The target is the FAD assembly factor SdhE from Pseudomonadota.

Target sequence: MPQEIDPQARRRRVQYRANHRGTKEMDILLGRFADATLEQMTAGELVLFEQMLALPDPQLDGWIRGDQPPEIFADLIERIRAFHRF

Starting minibinder sequence: HKIEKELKKQEKKMARELAKIFKIVQKVGSQKVLKEYLNFATRIINEFDDVVDAFENHGEKEGWKALNEYKKKLPKDIKEKKKYVLKELKKKNQ

In silico complex, binder last:
Amino acid sequence: MPQEIDPQARRRRVQYRANHRGTKEMDILLGRFADATLEQMTAGELVLFEQMLALPDPQLDGWIRGDQPPEIFADLIERIRAFHRF
Amino acid sequence: HKIEKELKKQEKKMARELAKIFKIVQKVGSQKVLKEYLNFATRIINEFDDVVDAFENHGEKEGWKALNEYKKKLPKDIKEKKKYVLKELKKKNQ
Repeated sequence: MPQEIDPQARRRRVQYRANHRGTKEMDILLGRFADATLEQMTAGELVLFEQMLALPDPQLDGWIRGDQPPEIFADLIERIRAFHRF
Repeated sequence: HKIEKELKKQEKKMARELAKIFKIVQKVGSQKVLKEYLNFATRIINEFDDVVDAFENHGEKEGWKALNEYKKKLPKDIKEKKKYVLKELKKKNQ
């Protein structure tokens, strides 16, 4: 049988993963953004965010701090940067 | 304490192996290889989350069973994906 992914289950999984990164700084950077935005993400945005969260934290930290991300993640990284500048 | 320590150990091992493959993926520079890596990494992480879920919702016995199965599978999946991305790197450099 094909497996279907429950959208609410995916949202909870992504929210948990964003909030449990292993350092306080990364929990704040990714977790607080996720808490504020996940309910408003489309299915495509959610999959993309889930995929970005699979990458190592030093890489994500570098992108958030100003390194150029791959184009596929550019919009997400800019949104995270904008969220925390306020 | 024993379960939490072992889960943290396996999570760190998983993260380390995924990071090694990601470095090769970056050198390849192919969007196709990047997308395939991301799908792979997401699956590996989700399978680890399922192990944690087994401990939390199905009891210690089922948790250890799930963890042992994960520990057997992970090295095989890592080896296979690493071989693939190295092959793709060689193609790019030709």

All structures and binding effects described here come from computation, and none has been measured.

The predicted outcome of D53→E, a swap in helix 2 of the binder, is a gain in binding to the target. D53 has no lasting contact with SdhE, whereas E53 forms a salt bridge with the target's R13. Glutamate carries the same charge on a side chain one methylene longer, and that extra reach probably brings the carboxylate within range of the arginine. This variant becomes the parent, the best design so far and the one on which the next swap is made.

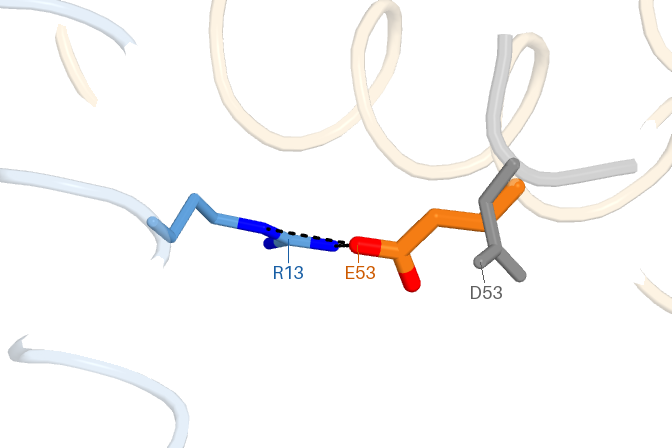
D53→E beside the target's R13, with the old side chain in gray, the new one in orange and the target in blue. The close-ups each come from a single predicted structure, whose polar contacts are dashed; the text counts only contacts that most of the models share.

The T42→K form of the binder is predicted to grip the target far less tightly. In the parent, T42 of helix 2 rests against the target's E50, but the lysine variant cannot be docked with confidence. A positive charge beside a glutamate might look attractive, so the likely difficulty is fitting a long side chain where a compact one sits. The parent keeps T42.

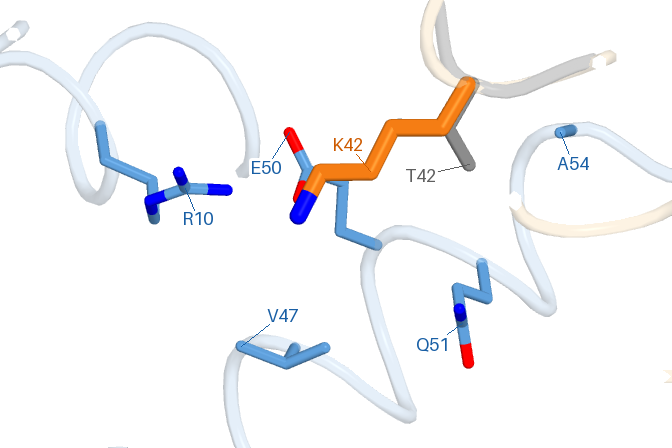
T42→K laid onto the parent's pose, with target residues R10, V47, E50, Q51 and A54.

A41→G makes predicted binding much weaker. A41, also in helix 2, only grazes the target's A54, yet without its methyl group no reliable binding pose emerges. So light a contact hardly accounts for the loss. Glycine makes a helix more flexible, and it may unsettle the segment that presents several interface side chains. The swap is dropped.

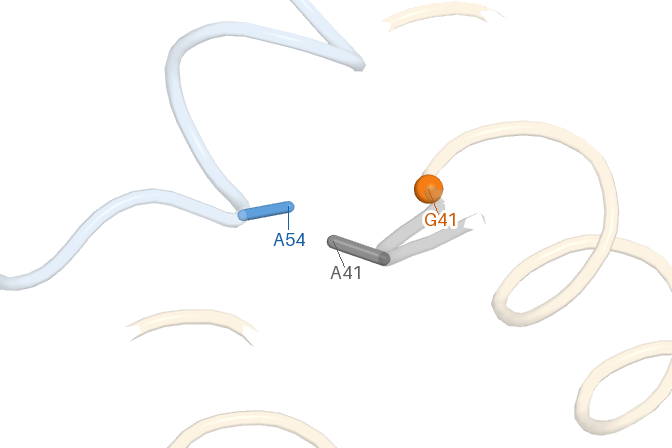
A41→G near the target's A54.

What is modeled next is K81→E, in helix 3 of the binder, and it appears to enhance binding. Neither the lysine nor the glutamate keeps up any contact with the target, so the contacts offer no explanation. Reversing the charge could affect the binder's own stability or its long-range electrostatics, but both ideas are conjecture. E81 joins E53 in the new parent.

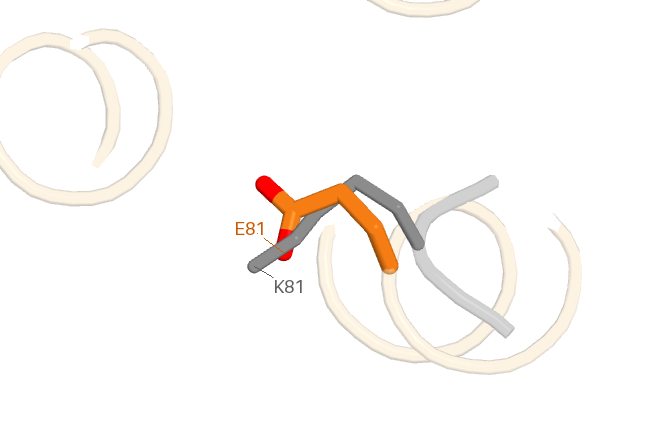
K81→E, with no target residue close enough to be drawn.

Swap in E53→I and the design ends up a weaker binder in the prediction. The salt bridge between E53 and the target's R13 gives way to a faint touch from isoleucine. A branched hydrocarbon cannot pair with the arginine's charge, which suggests that mere proximity to R13 is a poor substitute for a carboxylate that reaches it. E53 stays.

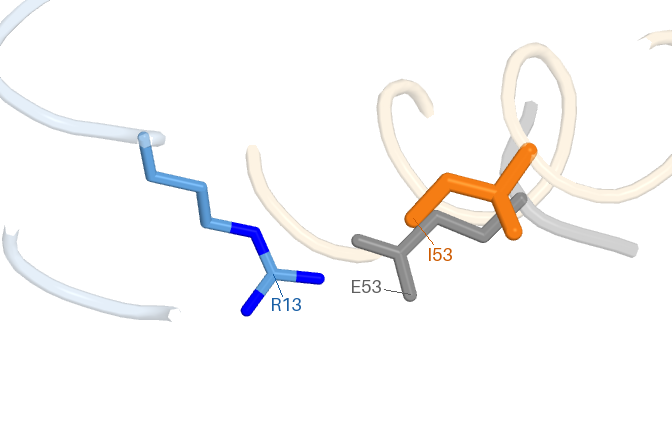
E53→I beside the target's R13.

The computed outcome of E53→Y is a large loss of binding. Tyrosine gives up the salt bridge to the target's R13 and finds no stable contact in its place, and the binder's D49 also stops packing against that arginine. This wider disturbance may be why tyrosine costs more than isoleucine. Taken together, the residues tried here suggest that position 53 needs both negative charge and reach, and the parent retains glutamate.

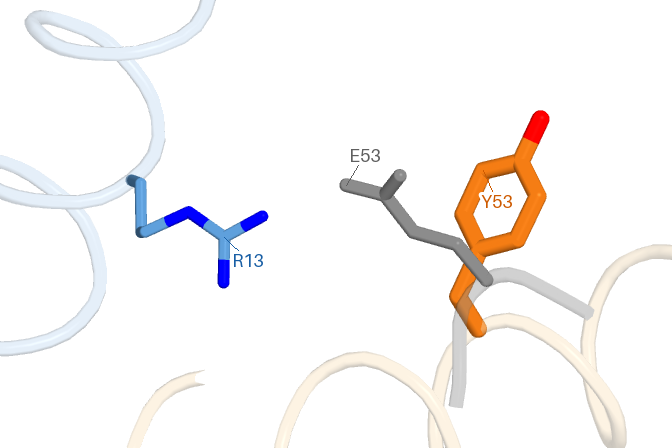
E53→Y near the target's R13.

The L38→F form of the binder is expected to hold the target much less tightly. L38, in helix 2, nestles against the target's Q51, L55 and F73, while the phenylalanine variant has no dependable pose. Both side chains are hydrophobic, so the problem is probably shape: a broad, rigid ring may not fit the space that leucine fills. L38 is kept.

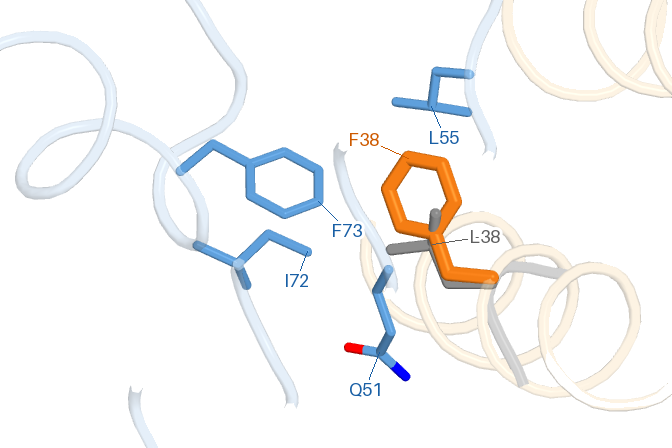
L38→F laid onto the parent's pose, with target residues Q51, L55, I72 and F73.

A19→R, in helix 1 of the binder, makes modeled binding far weaker. In the parent, A19 just brushes the target's P56, and arginine packs against that proline more fully. The added contact does not itself explain the loss. One possibility is that a large charged group is costly to accommodate beside a proline ring, which offers it no charged partner. The parent keeps alanine.

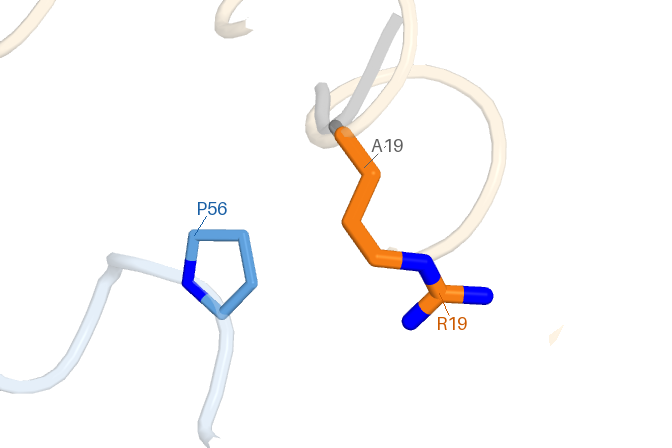
A19→R beside the target's P56.

Modeled in its turn, A41→H appears to impair binding severely. The light touch of A41 on the target's A54 is replaced by a complex that cannot be placed with confidence. An imidazole ring probably crowds this close approach between the two proteins. Since glycine also fares badly, position 41 seems to call for a residue that is both small and favorable to a helix, and alanine remains.

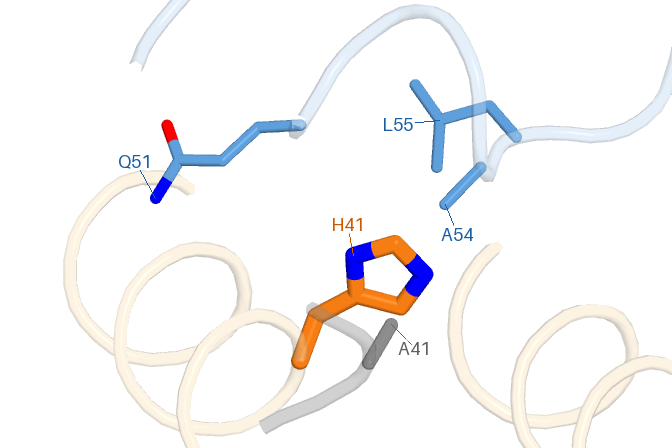
A41→H with target residues Q51, A54 and L55.

With N46→Q swapped in, the design is predicted to be a much weaker binder. N46, in helix 2, hydrogen-bonds to the target's R17 and E50, whereas glutamine retains only the bond to E50. The amide group is unchanged but sits farther from the backbone, so the longer side chain may fit poorly among these charged target residues. The swap is not carried forward.

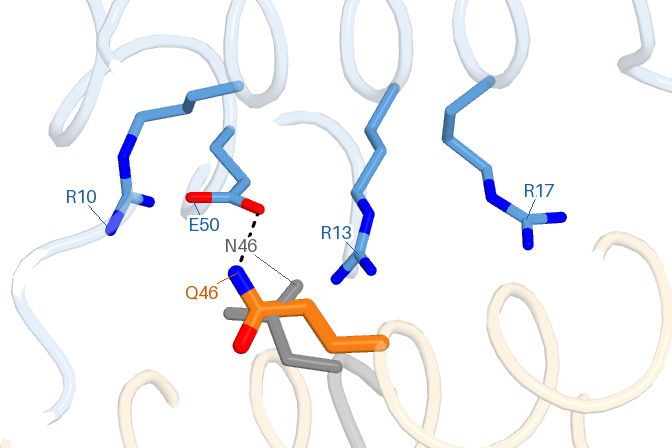
N46→Q with target residues R10, R13, R17 and E50.

The predicted outcome of D50→E is a steep loss of binding. The binder's D50, in helix 2, forms a salt bridge with the target's R13, and glutamate fails to hold any contact there. The binder's E53 loses its own salt bridge to R13 and D49 no longer packs against it, and new packing between the binder's F22 and the target's W63 does not compensate. The lengthening that helps at position 53 thus seems to disrupt the whole arrangement around R13 when made at position 50. D50 stays.

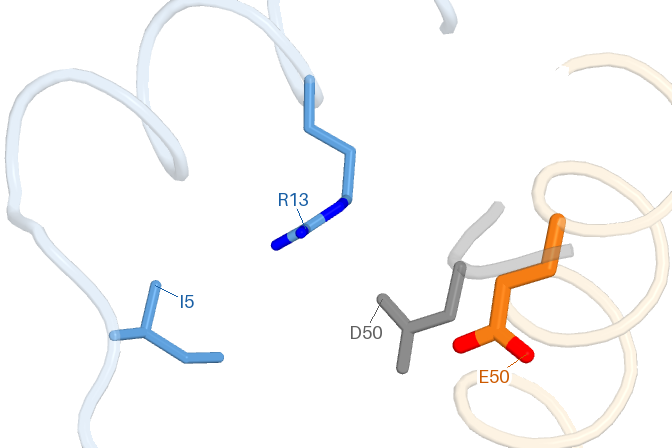
D50→E with target residues I5 and R13.

The D49→G form of the binder is computed to grip the target about as tightly as the parent. D49, in helix 2, lies against the target's R13 and forms a salt bridge with its R17, and glycine does neither. The contacts do not explain this tolerance, although an exposed salt bridge can contribute little once the cost of displacing water is paid. With no gain from the swap, D49 is retained.

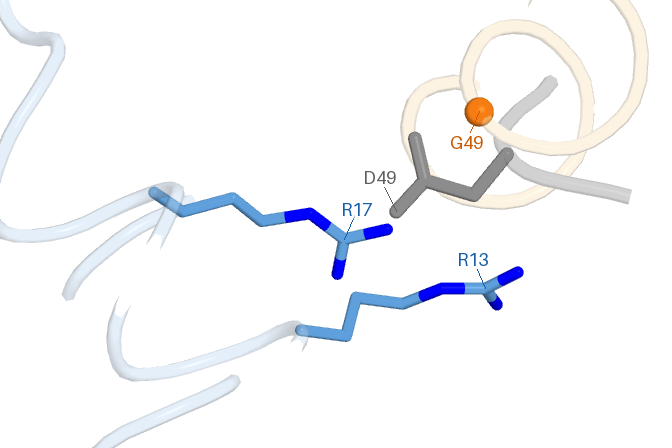
D49→G with target residues R13 and R17.

N46→A makes predicted binding essentially no different. The hydrogen bonds to the target's R17 and E50 disappear, leaving only a slight touch on its R13. Those bonds therefore appear dispensable, and the penalty for glutamine is more plausibly due to its extra length than to the missing bond to R17. The parent continues with N46.

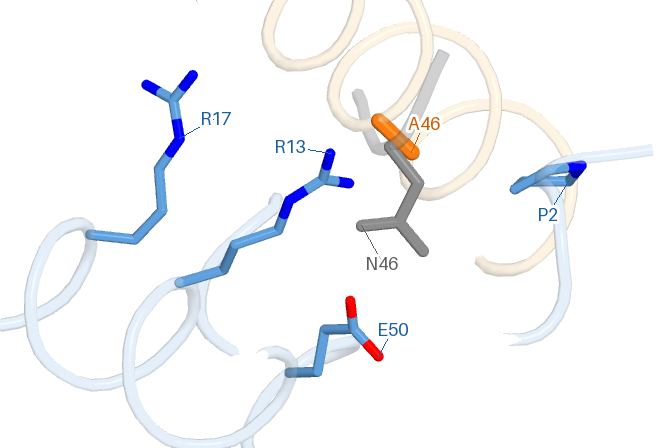
N46→A with target residues P2, R13, R17 and E50.

The swap modeled next is L38→I, and it appears to impair binding greatly. Isoleucine still packs against the target's Q51 and F73 but loses the contact that leucine makes with its L55. The two residues are isomers, and branching closer to the backbone probably leaves part of the hydrophobic patch unfilled. As with phenylalanine, hydrophobicity alone seems insufficient, and L38 is kept.

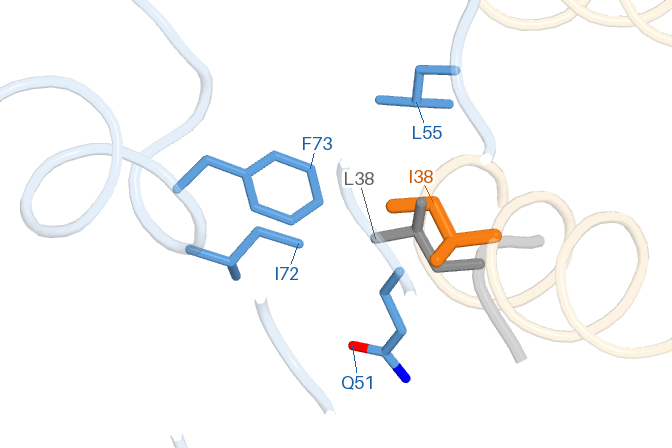
L38→I with target residues Q51, L55, I72 and F73.

Swap in N46→L and the design ends up a far weaker binder by prediction. The hydrogen bonds to the target's R17 and E50 are replaced by glancing contacts with its I5, R13 and E50. Alanine loses the same bonds without penalty, so the likelier cause is leucine's nonpolar bulk in charged surroundings. Both residues larger than asparagine are disfavored here, and N46 remains.

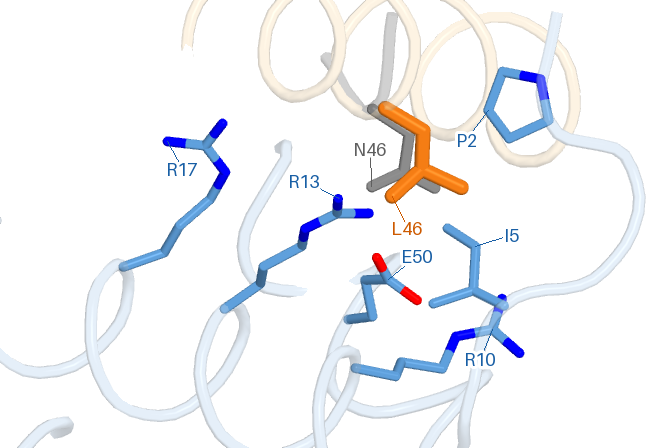
N46→L with target residues P2, I5, R10, R13, R17 and E50.

The predicted outcome of A15→K, in helix 1 of the binder, is a large gain in binding. Neither residue has a persistent contact with the target, so the contacts leave the improvement unexplained. Lysine might act through longer-range electrostatics or through interactions within the binder's helix, but neither is established. K15 is carried into the new parent alongside E53 and E81.

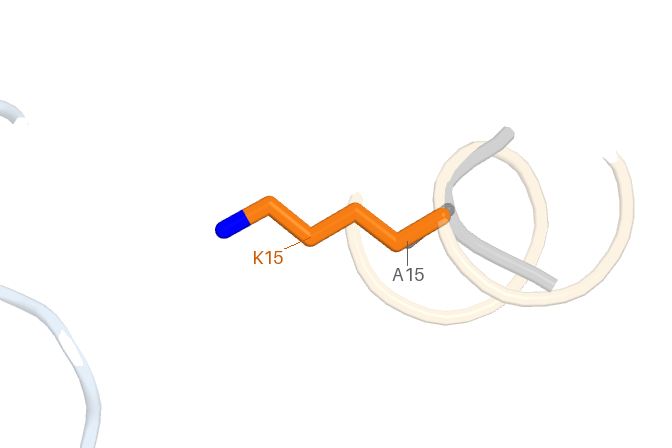
A15→K, with no target residue near enough to be drawn.

The Y70→F form of the binder is predicted to grip the target about as tightly as the parent. This helix 3 position makes no sustained contact with SdhE as either residue. The swap removes only a hydroxyl group and preserves the aromatic ring, which is consistent with so little change. The parent keeps Y70.

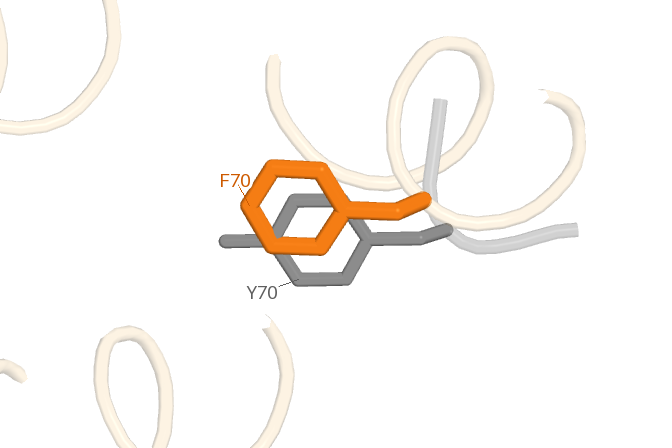
Y70→F, with no target residue within drawing range.

The best design overall combines A15→K, D53→E and K81→E. It is predicted to bind far better than the starting design, and its interface is modeled with confidence.

Final sequence: HKIEKELKKQEKKMKRELAKIFKIVQKVGSQKVLKEYLNFATRIINEFDDVVEAFENHGEKEGWKALNEYKKKLPKDIKEEKKYVLKELKKKNQ

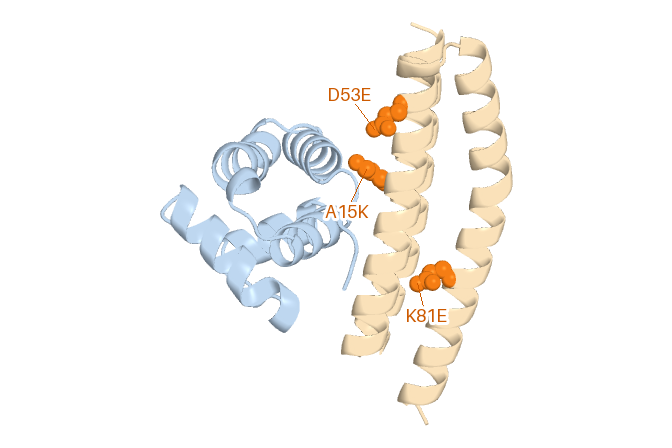
The whole final complex, with the target in pale blue, the binder in pale orange and the side chains that differ from the start as orange spheres.

The predictions favor a binder whose helix 2 spans a largely hydrophobic patch and a charged patch on SdhE. At the first, binder position 38 is best served by leucine against the target's Q51, L55 and F73, with a small alanine at 41 and a compact threonine at 42. The binder's L34, Y37 and I45 extend the packing to the target's P70, L55, and R17 and A54, respectively, while N39 hydrogen-bonds to the target's Q51. From helix 1, F22 covers the target's L55, P56 and Q59, and Q26 hydrogen-bonds to Q59. These supporting positions were not varied, so their individual importance is unknown.

At the charged patch, the predictions favor acidic side chains of the appropriate length around the target's R13: aspartate at binder position 50 and glutamate at 53. Position 46 accepts asparagine or alanine, and the salt bridge from D49 to the target's R17 appears expendable. Lysine at binder position 15 and glutamate at 81 are favored despite making no direct contact. The changes the models disfavor are added bulk at binder positions 19, 41, 42 and 46, glycine at 41, a different hydrophobic shape at 38, a longer acid at 50 and an uncharged residue at 53.